# Side-chain swaps in an antibody Fv against the Rieske subunit

The target was the mitochondrial Rieske subunit of the cytochrome b-c1 complex from leotiomyceta.

Target sequence: MSASADVLAQAKVEVDLSAIPEGKNVIIKWRGKPVFIRHRTESEIQEAEDTKWEALRDPQPDSDRVQKPDWLIMLGVCTHLGCVPIGEAGDFGGWFCPCHGSHYDISGRIRKGPAPLNLEIPAYDFPEEGKVVIG

Starting Fv, with the heavy and light chains each numbered sequentially: VH: QVQLVQSGAEVKKPGASVKVSCKASGYDFTSYIMHWVRQAPGQGLEWMGRIWPDSDAKKYAPRLQDRVTMTRDTSTSTVYMELSSLRSEDTAVYYCARRKGKRNPGLGYWGQGTTVTVSS VL: DVVMTQSPLSLPVTLGQPASISCKSSQSLVDYYGRNYLNWFQQRPGQSPRRLIYEISKRDSGVPDRFSGSGSGTDFTLKISRVEAEDVGVYYCMQSLLSPYTFGQGTRLEIK

Predicted complex (target, then binder):
Amino acid sequence: MSASADVLAQAKVEVDLSAIPEGKNVIIKWRGKPVFIRHRTESEIQEAEDTKWEALRDPQPDSDRVQKPDWLIMLGVCTHLGCVPIGEAGDFGGWFCPCHGSHYDISGRIRKGPAPLNLEIPAYDFPEEGKVVIG
Amino acid sequence: QVQLVQSGAEVKKPGASVKVSCKASGYDFTSYIMHWVRQAPGQGLEWMGRIWPDSDAKKYAPRLQDRVTMTRDTSTSTVYMELSSLRSEDTAVYYCARRKGKRNPGLGYWGQGTTVTVSS
Amino acid sequence: DVVMTQSPLSLPVTLGQPASISCKSSQSLVDYYGRNYLNWFQQRPGQSPRRLIYEISKRDSGVPDRFSGSGSGTDFTLKISRVEAEDVGVYYCMQSLLSPYTFGQGTRLEIK
């Protein structure tokens, strides 16, 4: 009998966004995986929107990666081999995976190194002001 | 040329509301964040908040967040700032402002200002 | 909130002489890229504010080269190498790293 299947079927997590200051990363656990939540600054949002995404390895506009520009929510699982990237690191103002040197930008898009895809955006909702439910 | 043209002066009584408009032209309205800053007579500058015209996402200064509302109308390229429950301390010149370029943070373009006078 | 503190608050200057205005922030204004979000504004009597300097030392277009900015960390300086009559007004520093954006108290420059 697999307990992990039962646990995964129930796993949603609610996060209080009002406790996360602008310019801060927070990491939570969801279904045994890290989820990155960043309260992005105006300049970070502008950089994410200014990126010429059409030429990127995994082309995706920032507008398809966020529901609200201020809040980037994504799985902290490198798309190369599954290591956990480090925030506020790398050459593109976002995350750096130390295992094999993948660099992700402030929208979580792959910019350099071996990872083939952007960091995954999980299903989530904002049920009310200042709260998010992931799952 | 970028232009930010604001609505005219207002005289209000305490407890009323005021809605100031800022009409933008000369650029892609939805591509740039609009800010509001005010200045009481003889005083310094106070940032009130900002609005993303594309997404309608807003952020307000904590000191004002219970009384300020920012909206926009993309069809007329206009942002609005409404301040409710006016007090005499709200007498000020109200400015809209925009960053000068996408890689040029800060407030490089300013409207001409709207004087709001709150008197009994 | 990031507190911006200017000194002096009143600056009488003789025409043709240099002027220097200090601004201190309560925390670093640097992002991960090493960009600094320190701005300087000039407000002439009866006018809207005009940005002079962004990113500590970059002059906005149309700003005379007698205006220069410097500094690092939390300490910043605006300098006017030779004050002209048109420089009368109030000068503000501002940080644009974190909301709420905050201004210094202002420095009133006057010709004595």
């Amino acid at each position: 009998m697999s307990a992990s299947a039962d646990v995964l079927a129930q796993a949603k997590v609610e996060v209080d966004l009002s406790a996360i200051p602008e310019g801060k990363n927070v990491i939570i656990k969801w279904r045994g995986k890290p989820v990155f939540i960043r309260h992005r600054t105006e300049s970070e949002i502008q950089e994410a929107e200014d990126t010429k995404w059409e030429a990127l390895r995994d082309p995706q506009p920032d507008s398809d990666r966020v529901q609200k520009p201020d809040w980037l929510i994504m799985l902290g699982v490198c798309t190369h081999l599954g290591c956990v990237p480090i925030g506020e690191a790398g050459d593109f103002g976002g995350w750096f995976c130390p295992c094999h040197g993948s660099h992700y930008d402030i929208s979580g898009r792959i910019r350099k190194g071996p990872a083939p895809l952007n960091l995954e955006i999980p299903a989530y909702d904002f049920p009310e002001e200042g709260k998010v439910v992931i799952g | 040329q970028v232009q930010l043209v604001q609505s005219g002066a207002e005289v209000k009584k305490p407890g009323a509301s005021v809605k100031v408009s800022c009409k933008a032209s000369g650029y892609d309205f939805t591509s740039y964040i609009m800010h509001w800053v005010r200045q009481a007579p003889g005083q310094g500058l106070e940032w009130m908040g900002r609005i993303w015209p594309d997404s309608d996402a807003k952020k307000y200064a904590p000191r004002l967040q219970d009384r300020v509302t920012m909206t926009r109308d993309t069809s007329t390229s206009t942002v609005y700032m409404e301040l409710s429950s006016l007090r005499s301390e709200d007498t000020a010149v109200y400015y809209c402002a925009r960053r000068k370029g996408k890689r040029n943070p800060g407030l490089g373009y300013w409207g001409q200002g709207t004087t709001v006078t709150v008197s009994s | 909130d990031v507190v911006m503190t200017q000194s002096p608050l009143s600056l009488p200057v003789t025409l043709g002489q240099p002027a220097s205005i200090s601004c201190k922030s309560s925390q670093s204004l640097v992002d991960y890229y090493g960009r600094n979000y320190l701005n300087w504004f000039q407000q002439r009597p009866g006018q809207s504010p005009r940005r002079l300097i962004y990113e500590i030392s970059k002059r906005d277009s149309g700003v005379p080269d007698r205006f220069s900015g410097s500094g690092s960390g939390t300490d910043f300086t605006l300098k006017i190498s030779r004050v002209e009559a048109e420089d009368v007004g109030v000068y503000y520093c501002m940080q644009s790293l974190l909301s709420p954006y905050t201004f210094g108290q202002g420095t009133r420059l006057e010709i004595k």

All structures here were modeled, and every effect on binding is a prediction rather than a measurement.

## 1. Heavy R50Y and light L98H

Under heavy R50Y and light L98H, predicted affinity fell sharply. Heavy R50 in CDR-H2 had formed a salt bridge with target D70, and light L98 in CDR-L3 had rested against target E22. The design could not be placed reliably on the target. Losing the charge pair was a plausible cause, though neither swap was tested alone.

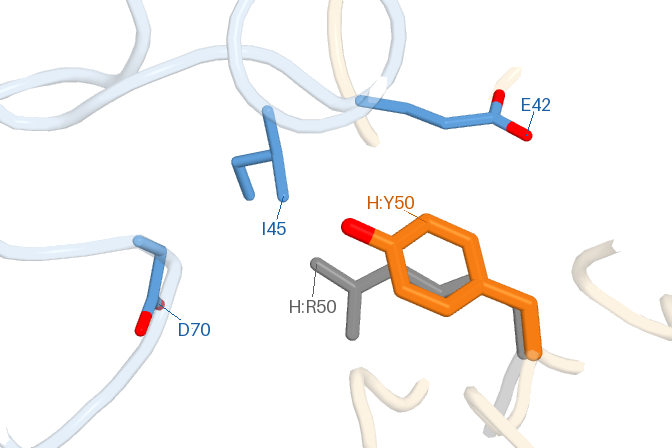
Heavy R50Y near target E42, I45 and D70, with the old side chain gray, the new one orange and target residues blue. Here and below, any dashes link polar atoms that lie close in one sampled model; a bond that most other predictions lack is treated as absent in the text.

## 2. Heavy S55M and light S99K

Heavy S55M and light S99K were expected to leave the complex about as stable as before. Heavy S55 had grazed target P69, whereas methionine lay against S63, V66, Q67 and P69. Light K99 kept a backbone hydrogen bond to target E22 and added salt bridges with E22, E42 and D70. Losses elsewhere may have offset these gains: heavy K59 released target E22, and heavy I33 and H35 lost contacts with target E42. The starting design remained the current lead.

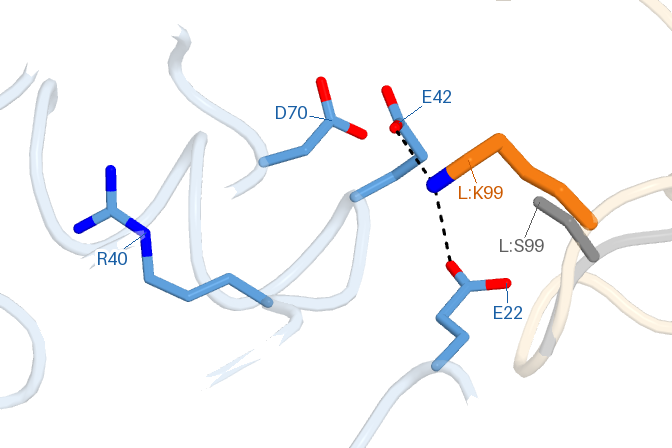
Light S99K with target E22, R40, E42 and D70.

## 3. Light Y32E and Y101F

With light Y32E and Y101F, the predicted result was a large loss of binding. Light Y32 in CDR-L1 had covered target E88, A89, G90 and G93, hydrogen-bonding to the G90 backbone. Glutamate kept only G93 from that loop and approached target E44, a likely source of repulsion. Light F101 still touched target E42 but lacked the hydroxyl that had bonded to it. The Fv shifted, and either swap could have contributed.

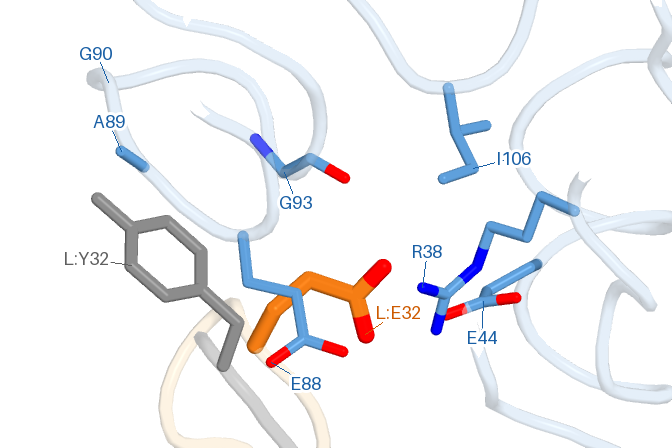
Light Y32E with target E44, E88, A89, G90 and G93.

## 4. Heavy W52P and K102R

Heavy W52P and K102R greatly lowered computed affinity. Heavy W52 had leaned on target I45, while heavy K102 in CDR-H3 had contacted target Q46 and paired with D50. No dependable arrangement of the complex emerged. Because arginine preserves the charge, the likelier cause was proline, which removes an aromatic surface and constrains the backbone, but this was not isolated.

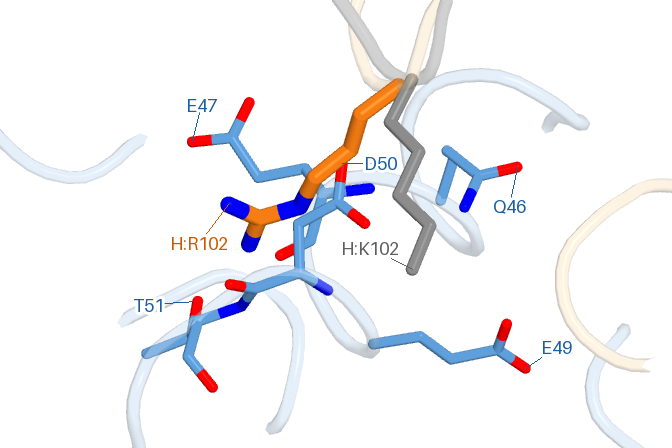
Heavy K102R, laid onto the earlier pose, near target Q46, E47, E49 and D50.

## 5. Heavy W52K, S55L, R99N and K102N

The modeled effect of heavy W52K, S55L, R99N and K102N was strongly detrimental. Heavy R99 had formed a salt bridge with target E42 and hydrogen bonds with S43 and Q46. Heavy K102 had paired with target D50, and heavy W52 and S55 had bordered target I45 and P69, respectively. The new placement was too uncertain to interpret, although stripping positive charge from CDR-H3 probably suited this acidic helix poorly.

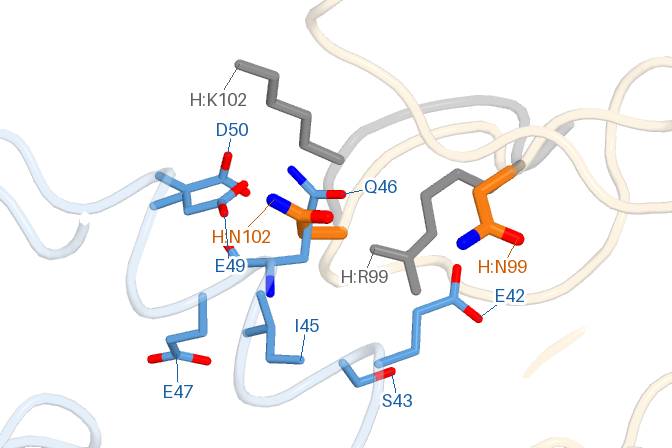
Heavy K102N and R99N, laid onto the earlier pose, near target E42, S43, Q46 and D50.

## 6. Heavy S55L and light Y101A

Heavy S55L with light Y101A amounted to a predicted downgrade in binding. Leucine, like serine, only brushed target P69. Alanine removed the ring and hydroxyl with which light Y101 had held target E42. The Fv moved, and heavy K102 lost its salt bridge with target D50. The contacts pointed toward the alanine as the cause without establishing it.

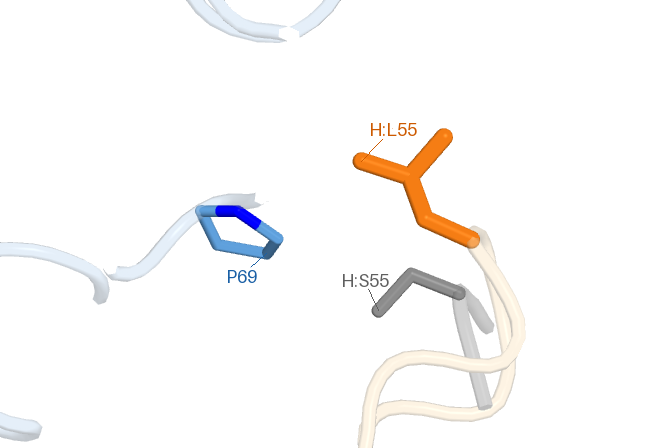
Heavy S55L beside target P69.

## 7. Heavy I33V and light Y37L

Under heavy I33V and light Y37L, predicted affinity went up. Heavy I33 in CDR-H1 had pressed against target E42, and light Y37 in CDR-L1 against target S43. The smaller replacements scarcely reached those residues.

Elsewhere, heavy R50 gained a salt bridge with target E42. Target D50 exchanged its salt bridge with heavy K102 for one with heavy R99 and gained a hydrogen bond from the heavy R103 backbone. Reduced bulk may have let the arginines settle against the helix. This design became the current lead.

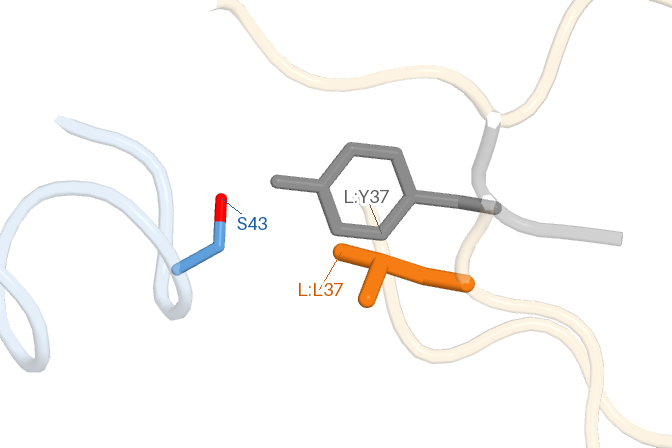
Light Y37L beside target S43.

## 8. Heavy W52R and S55E

Heavy W52R and S55E were expected to leave binding essentially unchanged. In the current lead, heavy W52 lay against target P69. Arginine kept that contact and added salt bridges with target E42 and E49, while heavy E55 met target P69 more fully than serine had. These contacts did not explain the lack of gain, and the design was set aside.

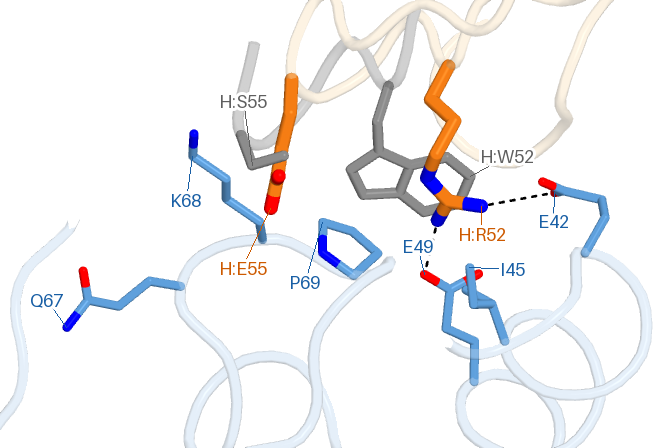
Heavy W52R and S55E with target E42, I45, E49 and P69.

## 9. Heavy W52R and light Y32T

When the binder took on heavy W52R and light Y32T, the predicted result was improved binding. Heavy R52 again added salt bridges with target E42 and E49. Light T32 stayed against target E88 and G93, trading the tyrosine's hydrogen bond to E88 for one to the G93 backbone.

A small, neutral hydroxyl side chain plausibly suited this loop better than the glutamate of design 3. Comparison with design 8 suggested that threonine contributed, although it was never tested alone. Both swaps entered the current lead.

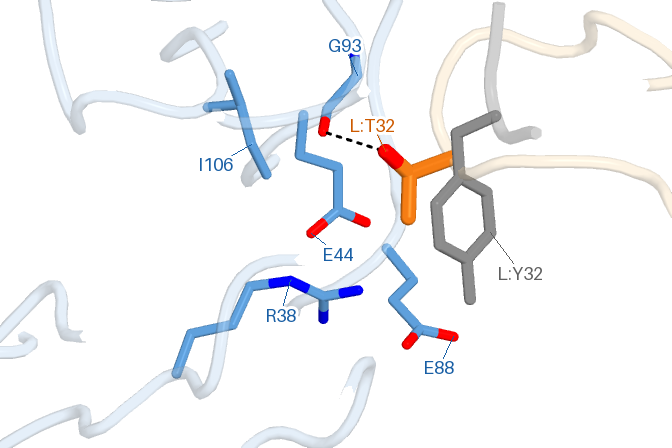
Light Y32T with target E44, E88 and G93.

## 10. Heavy S55E and light Y33L

Heavy S55E and light Y33L kept computed affinity about level. Heavy E55 again made fuller contact with target P69. Light L33 retained the tyrosine's contacts with target F92 and G93 and also reached E47, suggesting that an aliphatic side chain could stand in for the ring. The current lead did not change.

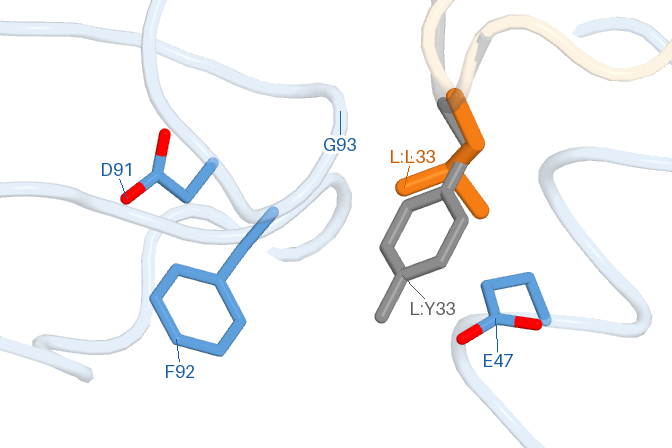
Light Y33L with target E47, D91, F92 and G93.

## 11. Heavy D54S and S55E, light Y33L and I56V

The modeled effect of heavy D54S and S55E with light Y33L and I56V was favorable. Heavy D54 had sat near the like charge of target E49, whereas serine made no lasting contact. Light position 56 in CDR-L2 had no stable contact before or after. Heavy E55 and light L33 packed as in design 10.

The difference from that design lay in heavy D54S and light I56V. Relief of repulsion was a reasonable but incomplete explanation, since heavy E55 now approached target E49 itself. All four swaps were carried forward.

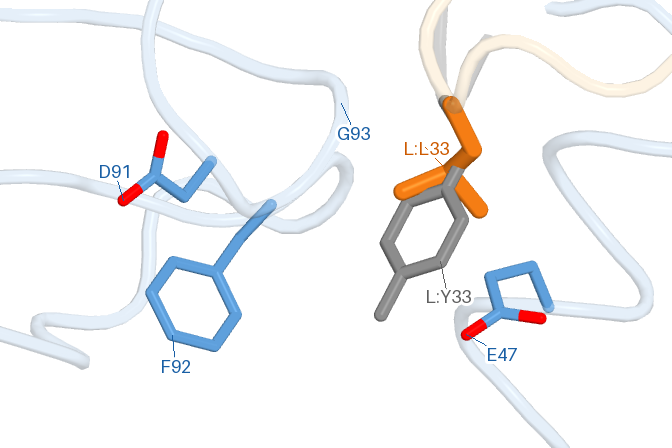
Light Y33L among target E47, D91, F92 and G93.

## 12. Heavy R52K, R99N and K102N, light L37Y

Heavy R52K, R99N and K102N with light L37Y represented a large downgrade in predicted binding. The original heavy residues had engaged target E42, Q46, E49 and D50, and light L37 had skimmed target S43. The Fv now adopted a different pose, with heavy K52 at target I121 and A123, heavy N102 at target S63, D64 and V66, and light Y37 near target K68. Heavy N99 had no consistent partner. As in design 5, a less positive CDR-H3 may have been unable to hold the helix.

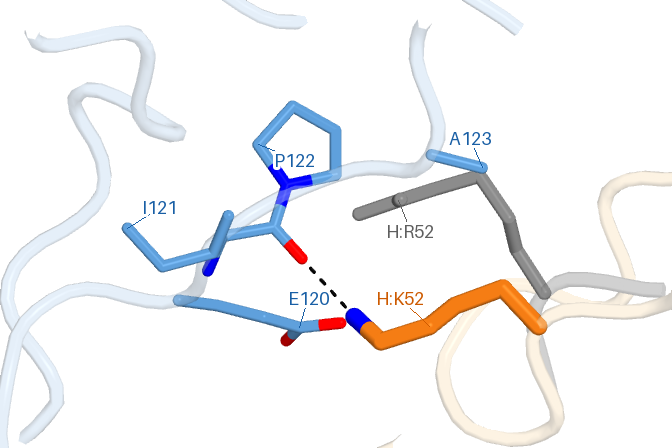
Heavy R52K near target E120, I121, P122 and A123, with the old binder laid onto the new pose.

## 13. Heavy R50G and E55D

Under heavy R50G and E55D, predicted affinity went down. Glycine eliminated the salt bridges with target E42 and D70, and the shorter aspartate hardly reached target P69. Heavy R52 switched from target E49 to D70, and heavy K59 lost its hydrogen bond to target H39. Together with design 1, this suggested that heavy R50 was hard to replace.

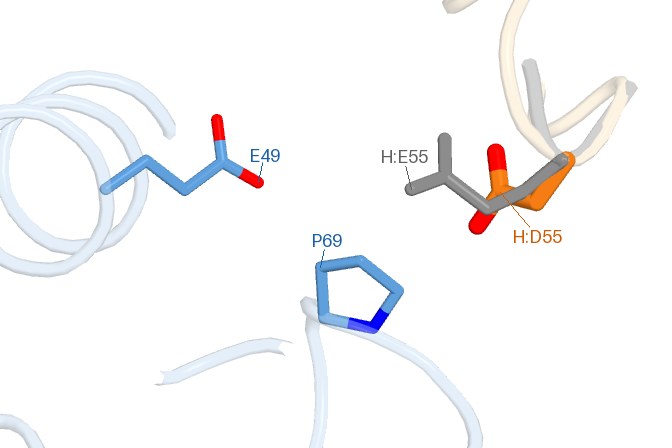
Heavy E55D with target E49 and P69.

## 14. Heavy R99G and light R35K

Heavy R99G and light R35K were expected to weaken the complex. Heavy R99 had lain along target Q46 and paired with D50, while light R35 in CDR-L1 had paired with target E47. Neither replacement maintained a contact. Lysine preserved the charge, so its missing salt bridge may have reflected shorter reach. Neither swap was kept.

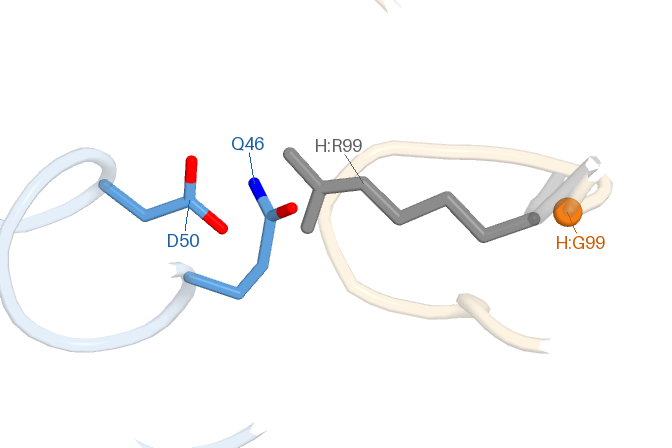
Heavy R99G with target Q46 and D50.

## Final design and target preferences

Design 11 was the best overall, with predicted binding far better than the start. It carried heavy I33V, W52R, D54S and S55E, and light Y32T, Y33L, Y37L and I56V.

Final sequence: VH: QVQLVQSGAEVKKPGASVKVSCKASGYDFTSYVMHWVRQAPGQGLEWMGRIRPSEDAKKYAPRLQDRVTMTRDTSTSTVYMELSSLRSEDTAVYYCARRKGKRNPGLGYWGQGTTVTVSS VL: DVVMTQSPLSLPVTLGQPASISCKSSQSLVDTLGRNLLNWFQQRPGQSPRRLIYEVSKRDSGVPDRFSGSGSGTDFTLKISRVEAEDVGVYYCMQSLLSPYTFGQGTRLEIK

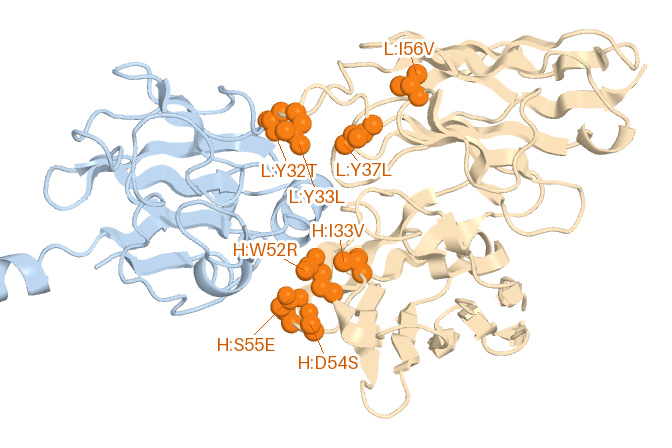
The final complex, with the target pale blue, the binder pale orange and side chains that differ from the start as orange spheres.

The predictions favored long, positive side chains facing the target's acidic E42–D50 helix and nearby loops. Heavy R50 paired with target E42 and D70, heavy R52 with target E42 and E49, heavy K59 with target E22 and D70, and heavy R99 with target D50. Heavy R103 and light R35 shared target E47.

Around these charges, the favored designs had compact residues at heavy 33 and light 37, a neutral one at heavy 54, and a small hydrogen-bonding one at light 32. Either leucine or tyrosine served at light 33, against target F92.

The predictions argued against combinations that removed the interface arginines, placed an acid at light 32 or proline at heavy 52, or replaced light Y101. Added salt bridges did not always improve predicted binding, and because swaps came in groups, each single-position preference remained an inference.